The target is the biopolymer transporter ExbD from Sphingomonadales.

Target sequence: MKKTIMPGFLFGSAALLTSCLREGQDAAQLVLNVKRDGGGCRVMLQGERVTSERLMEIGRQAKTRRAIVLHDKETPYKCIGGAVFTLQRAGINRVDVAVWDES

Starting binder sequence: DFDDWEEISLDELEKIIKKNKKVLKKSYKSLKKLIKKTRKKKGLKLEAVYNEEYNAIAIFLLVPKGVEIDEEIKKLVKKVKKLGILAFVHKDLQ

Co-folded model of the target and the binder:
Amino acid sequence: MKKTIMPGFLFGSAALLTSCLREGQDAAQLVLNVKRDGGGCRVMLQGERVTSERLMEIGRQAKTRRAIVLHDKETPYKCIGGAVFTLQRAGINRVDVAVWDES
Amino acid sequence: DFDDWEEISLDELEKIIKKNKKVLKKSYKSLKKLIKKTRKKKGLKLEAVYNEEYNAIAIFLLVPKGVEIDEEIKKLVKKVKKLGILAFVHKDLQ
Repeated sequence: MKKTIMPGFLFGSAALLTSCLREGQDAAQLVLNVKRDGGGCRVMLQGERVTSERLMEIGRQAKTRRAIVLHDKETPYKCIGGAVFTLQRAGINRVDVAVWDES
Repeated sequence: DFDDWEEISLDELEKIIKKNKKVLKKSYKSLKKLIKKTRKKKGLKLEAVYNEEYNAIAIFLLVPKGVEIDEEIKKLVKKVKKLGILAFVHKDLQ
């Protein structure tokens, strides 16, 4: 699979941002966008805002074991940690985390 | 919900892992070493978040551009991840 948690971007990560760009064709991978929402978190799964319970449900039924969590520089670590933890509890055990600028 | 996670200090992290030493077993020593080495290595930062309901920890190792991570820190991160604790290495963005 991938060196995913090394978004410090030594091995494969810039190239794997092309993986992010290609994941629409790898329809199996879950793609989350995680952002600050005031004092809380906005977690989007392919355009749908999800709670932790909804994300758990989707993750348990997903055919893929892979996900990528995209976040920006302002995203609180609690939001990233919560999203990744929820995915892992749902059985998604290959979770990548990457910074994504929308420019 | 995701808001149930809170950022904690390294001192709080040390208290939590000490309190859970029996459950953590080998992870406890690895976490303790990781915290110690991160404090000693100029430029490295370790951020931690905690969820009390699940008694769950996530840690994020922040590595500035140009800072080299030695092999012992890499091994500790892998050990922590293998034992079910989230670990994430974040390098500076360009």

Every structure and outcome described here is a model's prediction, and none has been tested by experiment.

## Mutant 1: binder His90 and Asp92

Mutating histidine 90 to aspartate and aspartate 92 to glutamate is expected to improve binding greatly. His90, on the binder's third strand, only lies against target Val99. In a shifted pose, Asp90 hydrogen-bonds to target His71 and Tyr77 and to the backbone of Ala98 and Val99. In the adjoining loop, Glu92 makes a salt bridge with target Lys73, where the shorter Asp92 had no stable contact. Binder Lys91 also pairs its backbone with target Val99. The mutations share the credit, and this mutant becomes the parent.

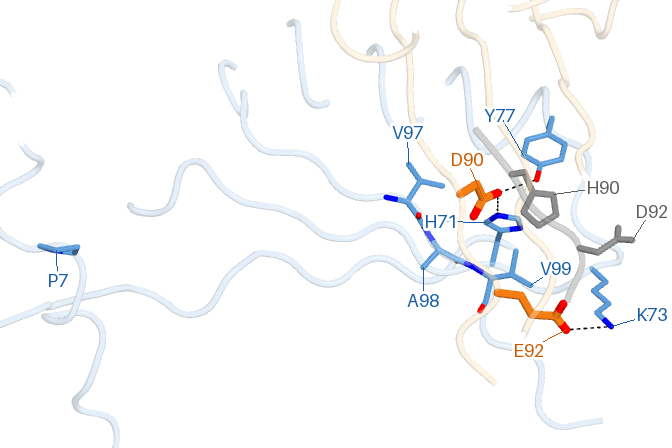
Binder positions 90 and 92, with the old histidine and aspartate in gray, the new aspartate and glutamate in orange, and target residues including His71, Lys73 and Tyr77 in blue. In every panel, a dashed line is a polar contact in that particular model; some don't hold up in repeat predictions, and the text doesn't count them.

## Mutant 2: binder Asp3 and Phe60

The predicted consequence of aspartate 3 to valine with phenylalanine 60 to glutamate is much weaker binding. No reliable complex emerges, so there are no new contacts to read. In the parent, Asp3 only grazes the target, whereas Phe60, on the second strand, covers target Tyr77, Ile80, Gly81 and Val97. Putting a charge against that largely nonpolar patch is the likelier problem.

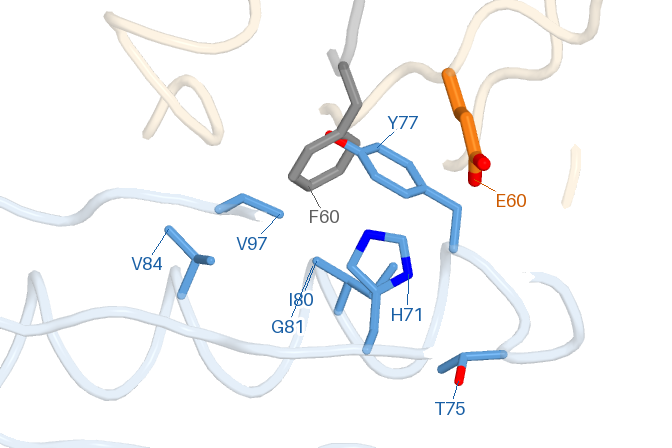
Binder phenylalanine 60 to glutamate, with target Tyr77, Ile80, Gly81 and Val97.

## Mutant 3: binder Glu7

When introduced into the parent, glutamate 7 to glutamine has almost no predicted effect on binding. The loop residue Glu7 hydrogen-bonds to the backbone of target Tyr77, while Gln7 makes no lasting contact. That bond appears dispensable, so the parent keeps Glu7.

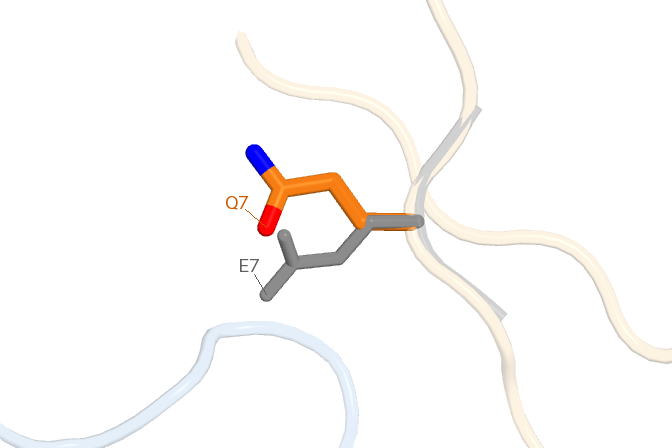
Binder glutamate 7 to glutamine, with the old binder laid onto the new pose and no target residue near enough to draw.

## Mutant 4: binder Glu6 and Phe88

Bearing glutamate 6 to leucine and phenylalanine 88 to alanine, the binder is predicted to bind far less strongly. Glu6 merely brushes target Lys78, and Leu6 makes no stable contact. Phe88, however, reaches from the third strand to target Val84, Val95 and Val97, all of which Ala88 misses. Uncovering these valines probably explains most of the loss, though the mutations are not separated.

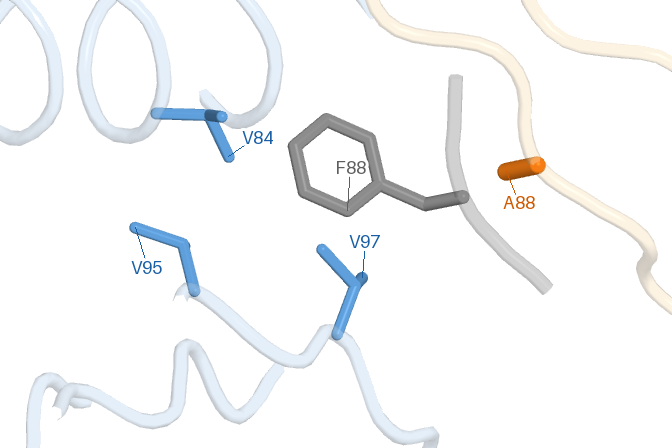
Binder phenylalanine 88 to alanine, with target Val84, Val95 and Val97.

## Mutant 5: binder Phe2 and Val49

For the variant with phenylalanine 2 to tyrosine and valine 49 to phenylalanine, predicted affinity declines sharply. Tyr2 keeps the old ring's contacts, including target Val43, Leu55 and Ala83, and adds hydrogen bonds to the backbone of Val50, Thr51 and Ser52. Phe49, on the first strand, still meets target Tyr77 and Lys78. But the pose shifts, and binder Trp5 loses target Lys78 and Gly81. Either larger side chain could be displacing its neighbors.

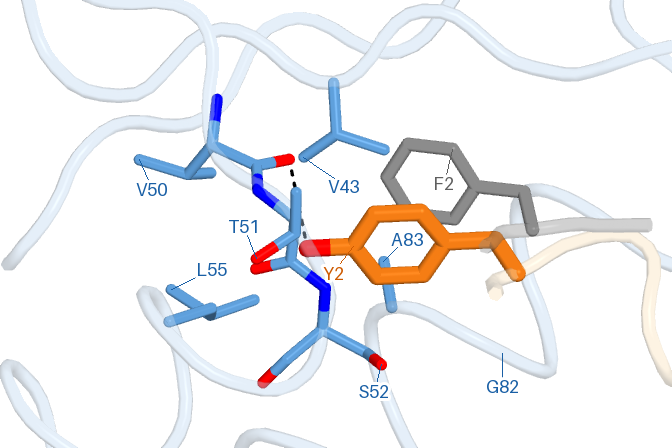
Binder phenylalanine 2 to tyrosine near target Val50, Thr51 and Ser52, with the old binder laid onto the new pose.

## Mutant 6: binder Leu86 and Leu93

Changing leucine 86 to isoleucine and leucine 93 to alanine is expected to weaken binding. Both sit in loops. Ile86 retains target Val84 and Phe85 but loses Gln88. Ala93 gives up all that Leu93 had: packing against target Ala98 and Trp100, and a backbone hydrogen bond with Val99. The pose shifts too. A large side chain at 93 may help hold the backbone in place, although position 86 could also contribute.

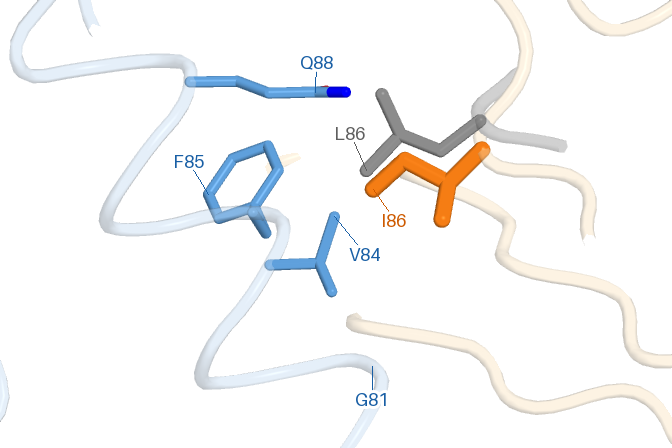
Binder leucine 86 to isoleucine, with target Val84, Phe85 and Gln88.

## Mutant 7: binder Leu62

Leucine 62 to tyrosine has the predicted consequence of strengthening binding. From the second strand, Leu62 only skims target Tyr77 and Val99. The longer aromatic side chain settles against Val99, and binder Glu92 adds packing to its salt bridge with target Lys73. Closer packing at this edge plausibly explains the gain, and Tyr62 joins the parent.

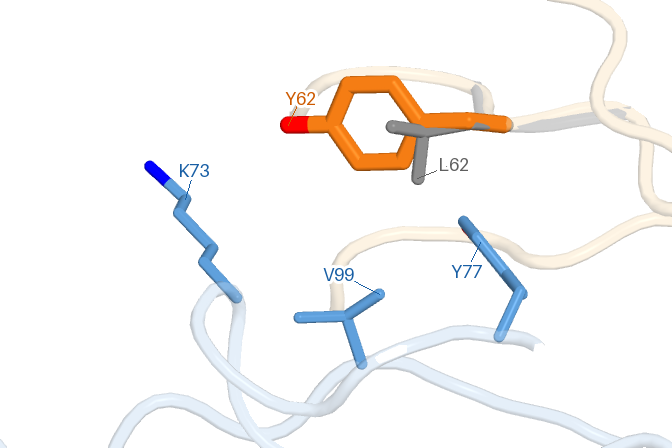
Binder leucine 62 to tyrosine, with target Lys73, Tyr77 and Val99.

## Mutant 8: binder Asp90 and Glu92

Introduced together, aspartate 90 to histidine and glutamate 92 to aspartate are predicted to impair binding severely. They restore the starting residues. His90 can hydrogen-bond to target His71 and Tyr77, but lacks aspartate's bonds to the backbone of Ala98 and Val99. Asp92 loses the salt bridge to target Lys73, and binder Lys91 no longer pairs with target Val99. Bonds to His71 and Tyr77 alone seem insufficient.

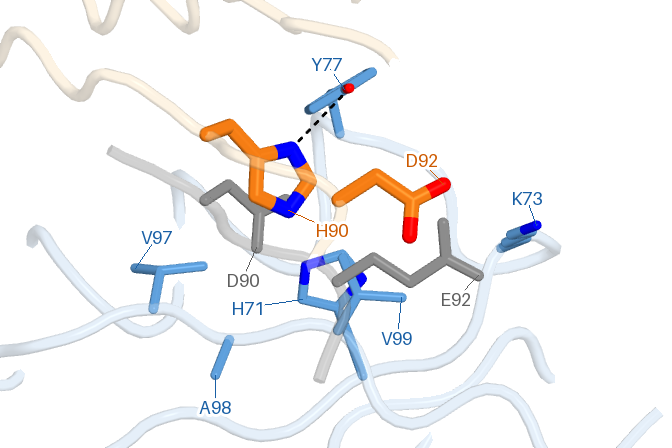
Binder aspartate 90 to histidine and glutamate 92 to aspartate, with target His71, Lys73, Tyr77, Ala98 and Val99.

## Mutant 9: binder Val49

With valine 49 mutated to glutamine, the binder is expected to bind much less strongly. Gln49 keeps valine's contacts with target Tyr77 and Lys78 and even hydrogen-bonds to their backbone. Meanwhile, binder Trp5 loses target Gly81, and binder Phe60 loses target Val97. The new bonds apparently cannot pay for fitting a longer, polar side chain into valine's space.

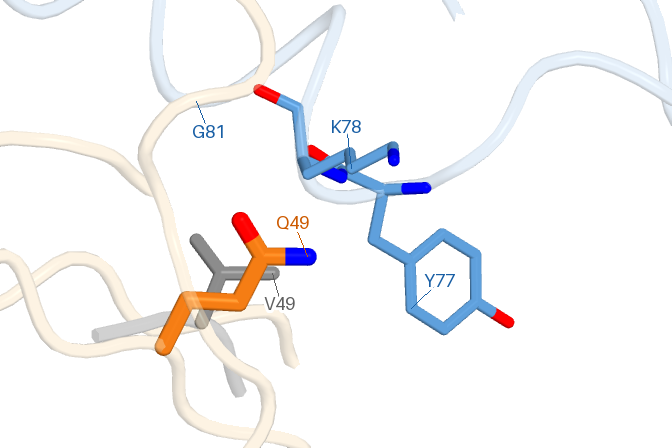
Binder valine 49 to glutamine, with target Tyr77, Lys78 and Gly81.

## Mutant 10: binder Glu52

For the glutamate 52 to lysine variant, computed affinity falls steeply. Neither residue makes stable contact with the target from this loop, so the contacts do not explain the result. The charge reversal might affect the binder's own structure or longer-range electrostatics.

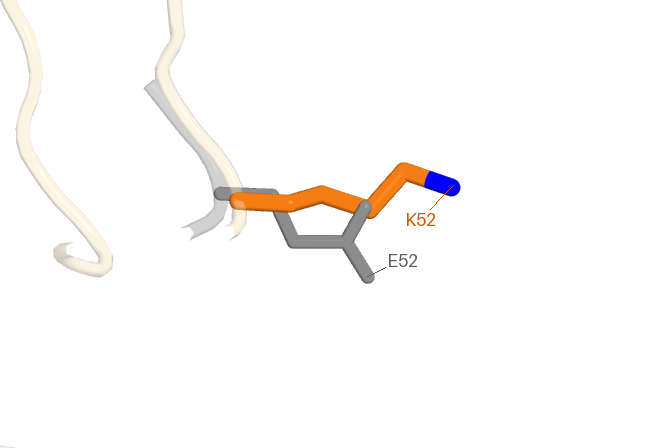
Binder glutamate 52 to lysine, with the old binder laid onto the new pose and no target residue within drawing range.

## Mutant 11: binder Phe60 and Leu86

Phenylalanine 60 to serine with leucine 86 to tryptophan is expected to weaken binding greatly. Ser60 keeps only target Tyr77, leaving Ile80, Gly81 and Val97 behind. Trp86, despite its size, loses leucine's contact with target Phe85 and hardly reaches Gln88. Both positions shed packing, so either could be responsible.

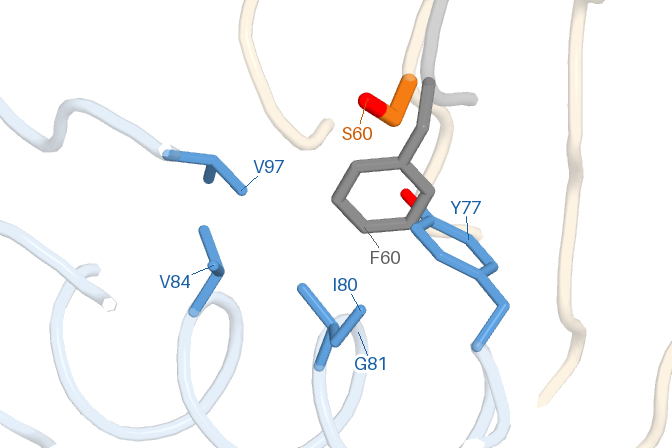
Binder phenylalanine 60 to serine, with target Tyr77, Ile80, Gly81 and Val97.

## Mutant 12: binder Phe60 and Phe88

The modelled consequence of mutating both phenylalanine 60 and phenylalanine 88 to leucine is a large loss of binding. Leu60 retains only target Tyr77. In the shifted pose, Leu88 leaves target Val84, Val95 and Val97 and meets Leu17 instead. Leucine is hydrophobic too, which suggests that the size and flat shape of one or both rings matter.

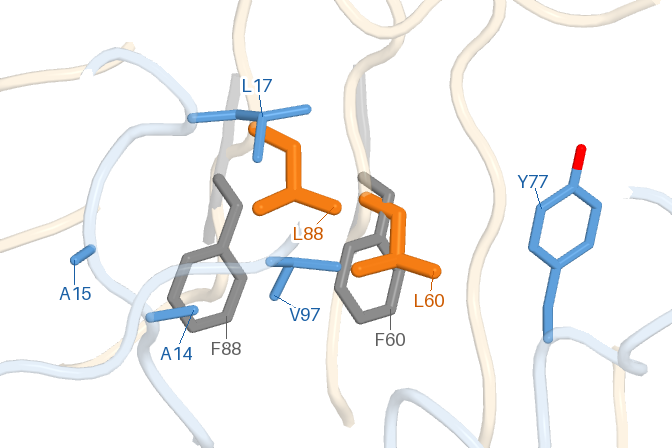
Binder phenylalanines 60 and 88 to leucine near target Leu17, Tyr77 and Val97, with the old binder laid onto the new pose.

## Mutant 13: binder Asp3 and Leu86

When introduced into this binder, aspartate 3 to glutamate and leucine 86 to tryptophan greatly impair predicted binding. Glu3 does more than the loosely placed Asp3, lying against target Gly40 and hydrogen-bonding to the backbone of Cys41. Trp86 keeps target Phe85 and Gln88, but binder Ala56 loses Phe85. Crowding by tryptophan would fit both mutants that contain it, though it is never tried alone.

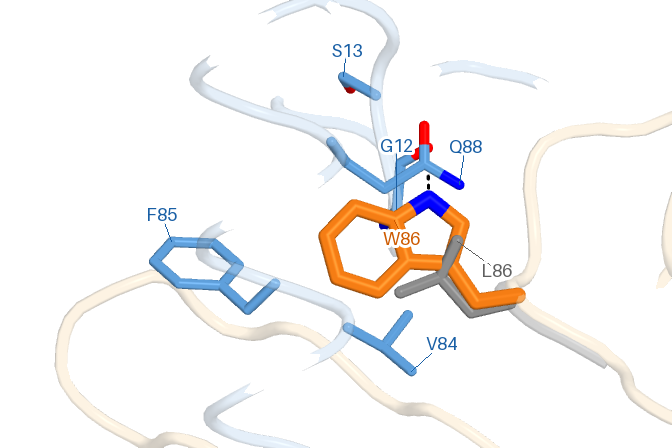
Binder leucine 86 to tryptophan near target Val84, Phe85 and Gln88, with the old binder laid onto the new pose.

## Mutant 14: binder Glu7 and Phe88

Bearing glutamate 7 to phenylalanine and phenylalanine 88 to methionine, the binder is modelled to bind far less strongly. Phe7 trades the hydrogen bond to target Tyr77 for contact with Pro76. Met88 still reaches target Val84, Val95 and Val97 and adds Asp96, but binder Phe60 loses Val97. A flexible chain may fill this site less well than a ring, although Phe7 could also be costly.

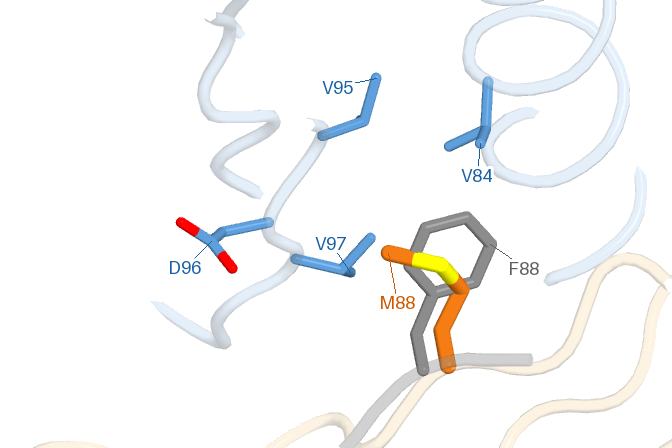
Binder phenylalanine 88 to methionine, with target Val84, Val95, Asp96 and Val97.

## Mutant 15: binder Asp90

For the aspartate 90 to isoleucine variant, predicted affinity drops sharply. Isoleucine's side chain cannot hydrogen-bond, and it keeps none of aspartate's contacts with target His71, Tyr77 or Val97 through Val99. The pose shifts, and binder Tyr62 and Lys91 both lose target Val99. This single mutation points to Asp90 as a polar anchor for the surrounding interface.

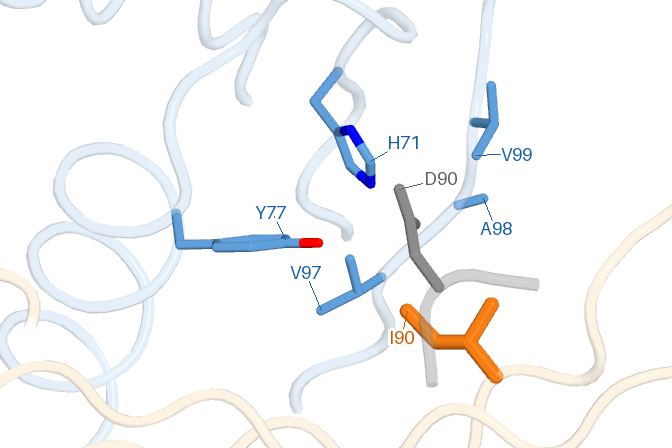
Binder aspartate 90 to isoleucine, with target His71, Tyr77, Val97, Ala98 and Val99.

## Mutant 16: binder Val49

Valine 49 to phenylalanine, now on its own, is expected to weaken binding greatly. The ring touches target Tyr77 and Lys78 as valine does, but binder Trp5 again loses target Lys78 and Gly81. This mutation could therefore account for mutant 5, leaving the effect of Tyr2 unknown. Together with the glutamine result, it suggests little spare room at 49.

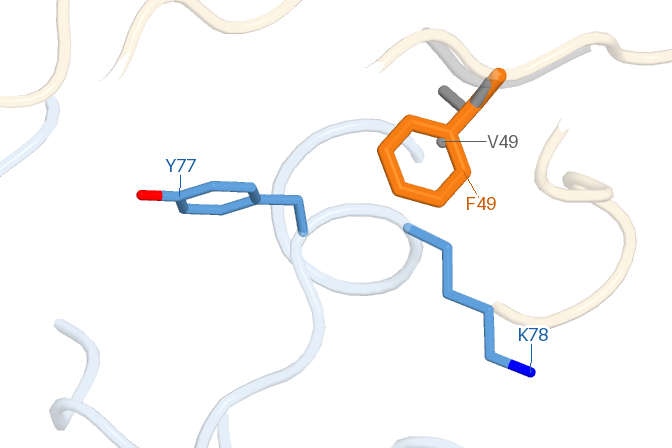
Binder valine 49 to phenylalanine beside target Tyr77 and Lys78, with the old binder laid onto the new pose.

## Mutant 17: binder Val89 and Glu92

Valine 89 to isoleucine with glutamate 92 to lysine leaves predicted binding essentially preserved. Either residue at strand position 89 only grazes target Val97. Lys92 gives up the salt bridge to target Lys73, while binder Lys81 gains a hydrogen bond to the backbone of target Val95. Unless the gains mask a cost, the bridge is minor, implying that Asp90 drove most of mutant 1's improvement. The parent is unchanged.

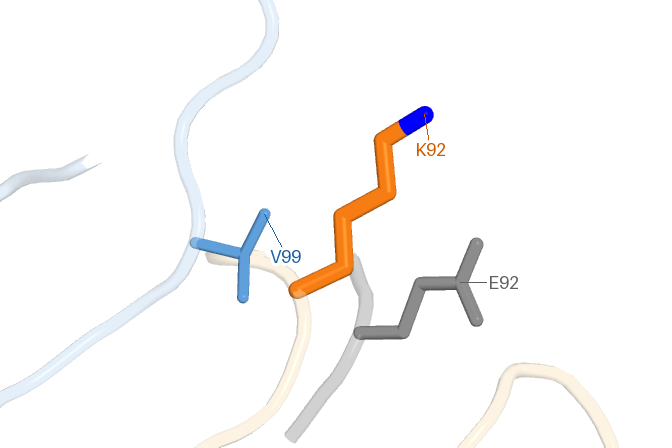
Binder glutamate 92 to lysine near target Val99, with the old binder laid onto the new pose.

## Mutant 18: binder Leu86 and Asp90

Introducing leucine 86 to methionine and aspartate 90 to glutamine is predicted to impair binding. Met86 keeps target Phe85 and Gln88 and adds Val84. Gln90 still hydrogen-bonds to target His71 and Tyr77 but, like histidine, misses the backbone of Ala98 and Val99. Those backbone bonds may be what sets aspartate apart, though an effect of Met86 cannot be excluded.

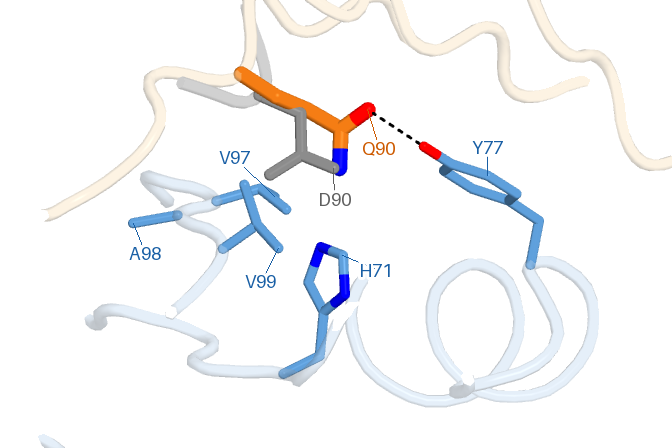
Binder aspartate 90 to glutamine, with target His71, Tyr77, Val97, Ala98 and Val99.

## Mutant 19: binder Asp1 and Tyr62

Bearing aspartate 1 to glycine and tyrosine 62 to proline, the binder is predicted to bind more strongly. Gly1 gives up contact with target Thr51 and hydrogen bonds to Ser52, and Pro62 rests against target Tyr77 instead of Val99. Elsewhere, binder Asp3 hydrogen-bonds to the backbone of target Cys41, while binder Lys81, on the third helix, bonds to the backbone of target Val95 and forms a salt bridge with Asp96. The benefit may thus be indirect, and neither mutation can claim it alone. Both are kept.

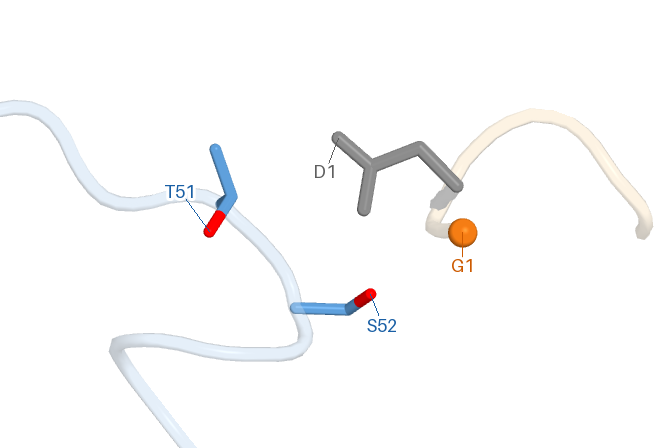
Binder aspartate 1 to glycine, with target Thr51 and Ser52.

## What the predictions favor

The best design is mutant 19, predicted to bind far better than the starting binder. It carries Gly1, Pro62, Asp90 and Glu92.

Final sequence: GFDDWEEISLDELEKIIKKNKKVLKKSYKSLKKLIKKTRKKKGLKLEAVYNEEYNAIAIFLPVPKGVEIDEEIKKLVKKVKKLGILAFVDKELQ

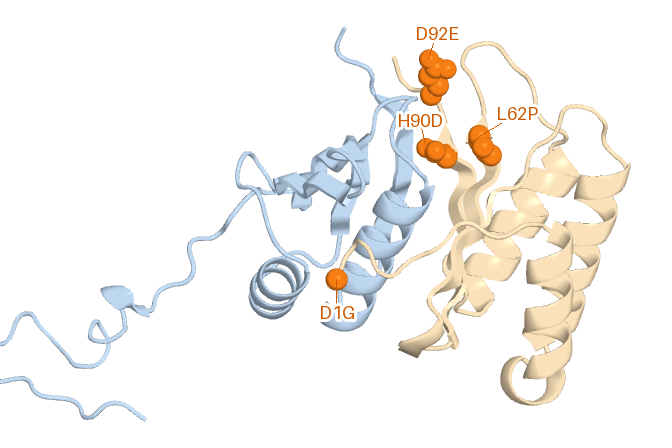
The whole final complex, with the target in pale blue, the binder in pale orange and side chains that differ from the start as orange spheres.

The predictions favor a short, acidic side chain at binder position 90, bonding to target His71 and Tyr77 and to the backbone of Ala98 and Val99. Beside it, binder Lys91 and Leu93 pair their backbones with target Val99, and leucine's bulk appears useful against Trp100. The salt bridge from binder Glu92 seems optional.

The nonpolar surface appears to want phenylalanine at binder positions 60 and 88, covering target Tyr77, Ile80, Val84, Val95 and Val97, although these were only changed in double mutants. A compact valine suits binder position 49, and leucine remains the best-supported choice at 86. Binder Phe2 sits against target Val43 and Leu55, Trp5 against Lys78 through Phe85, and Tyr54 against Phe85 and Arg89, but none is tested alone. Binder position 62 accepts both tyrosine and, alongside Gly1, proline.

In the binder, the predictions argue against replacing Asp90, shrinking or charging the two central phenylalanines, enlarging Val49, placing tryptophan at 86 or reversing the charge of Glu52. They also caution against adding a hydrogen bond at the expense of the packing around it.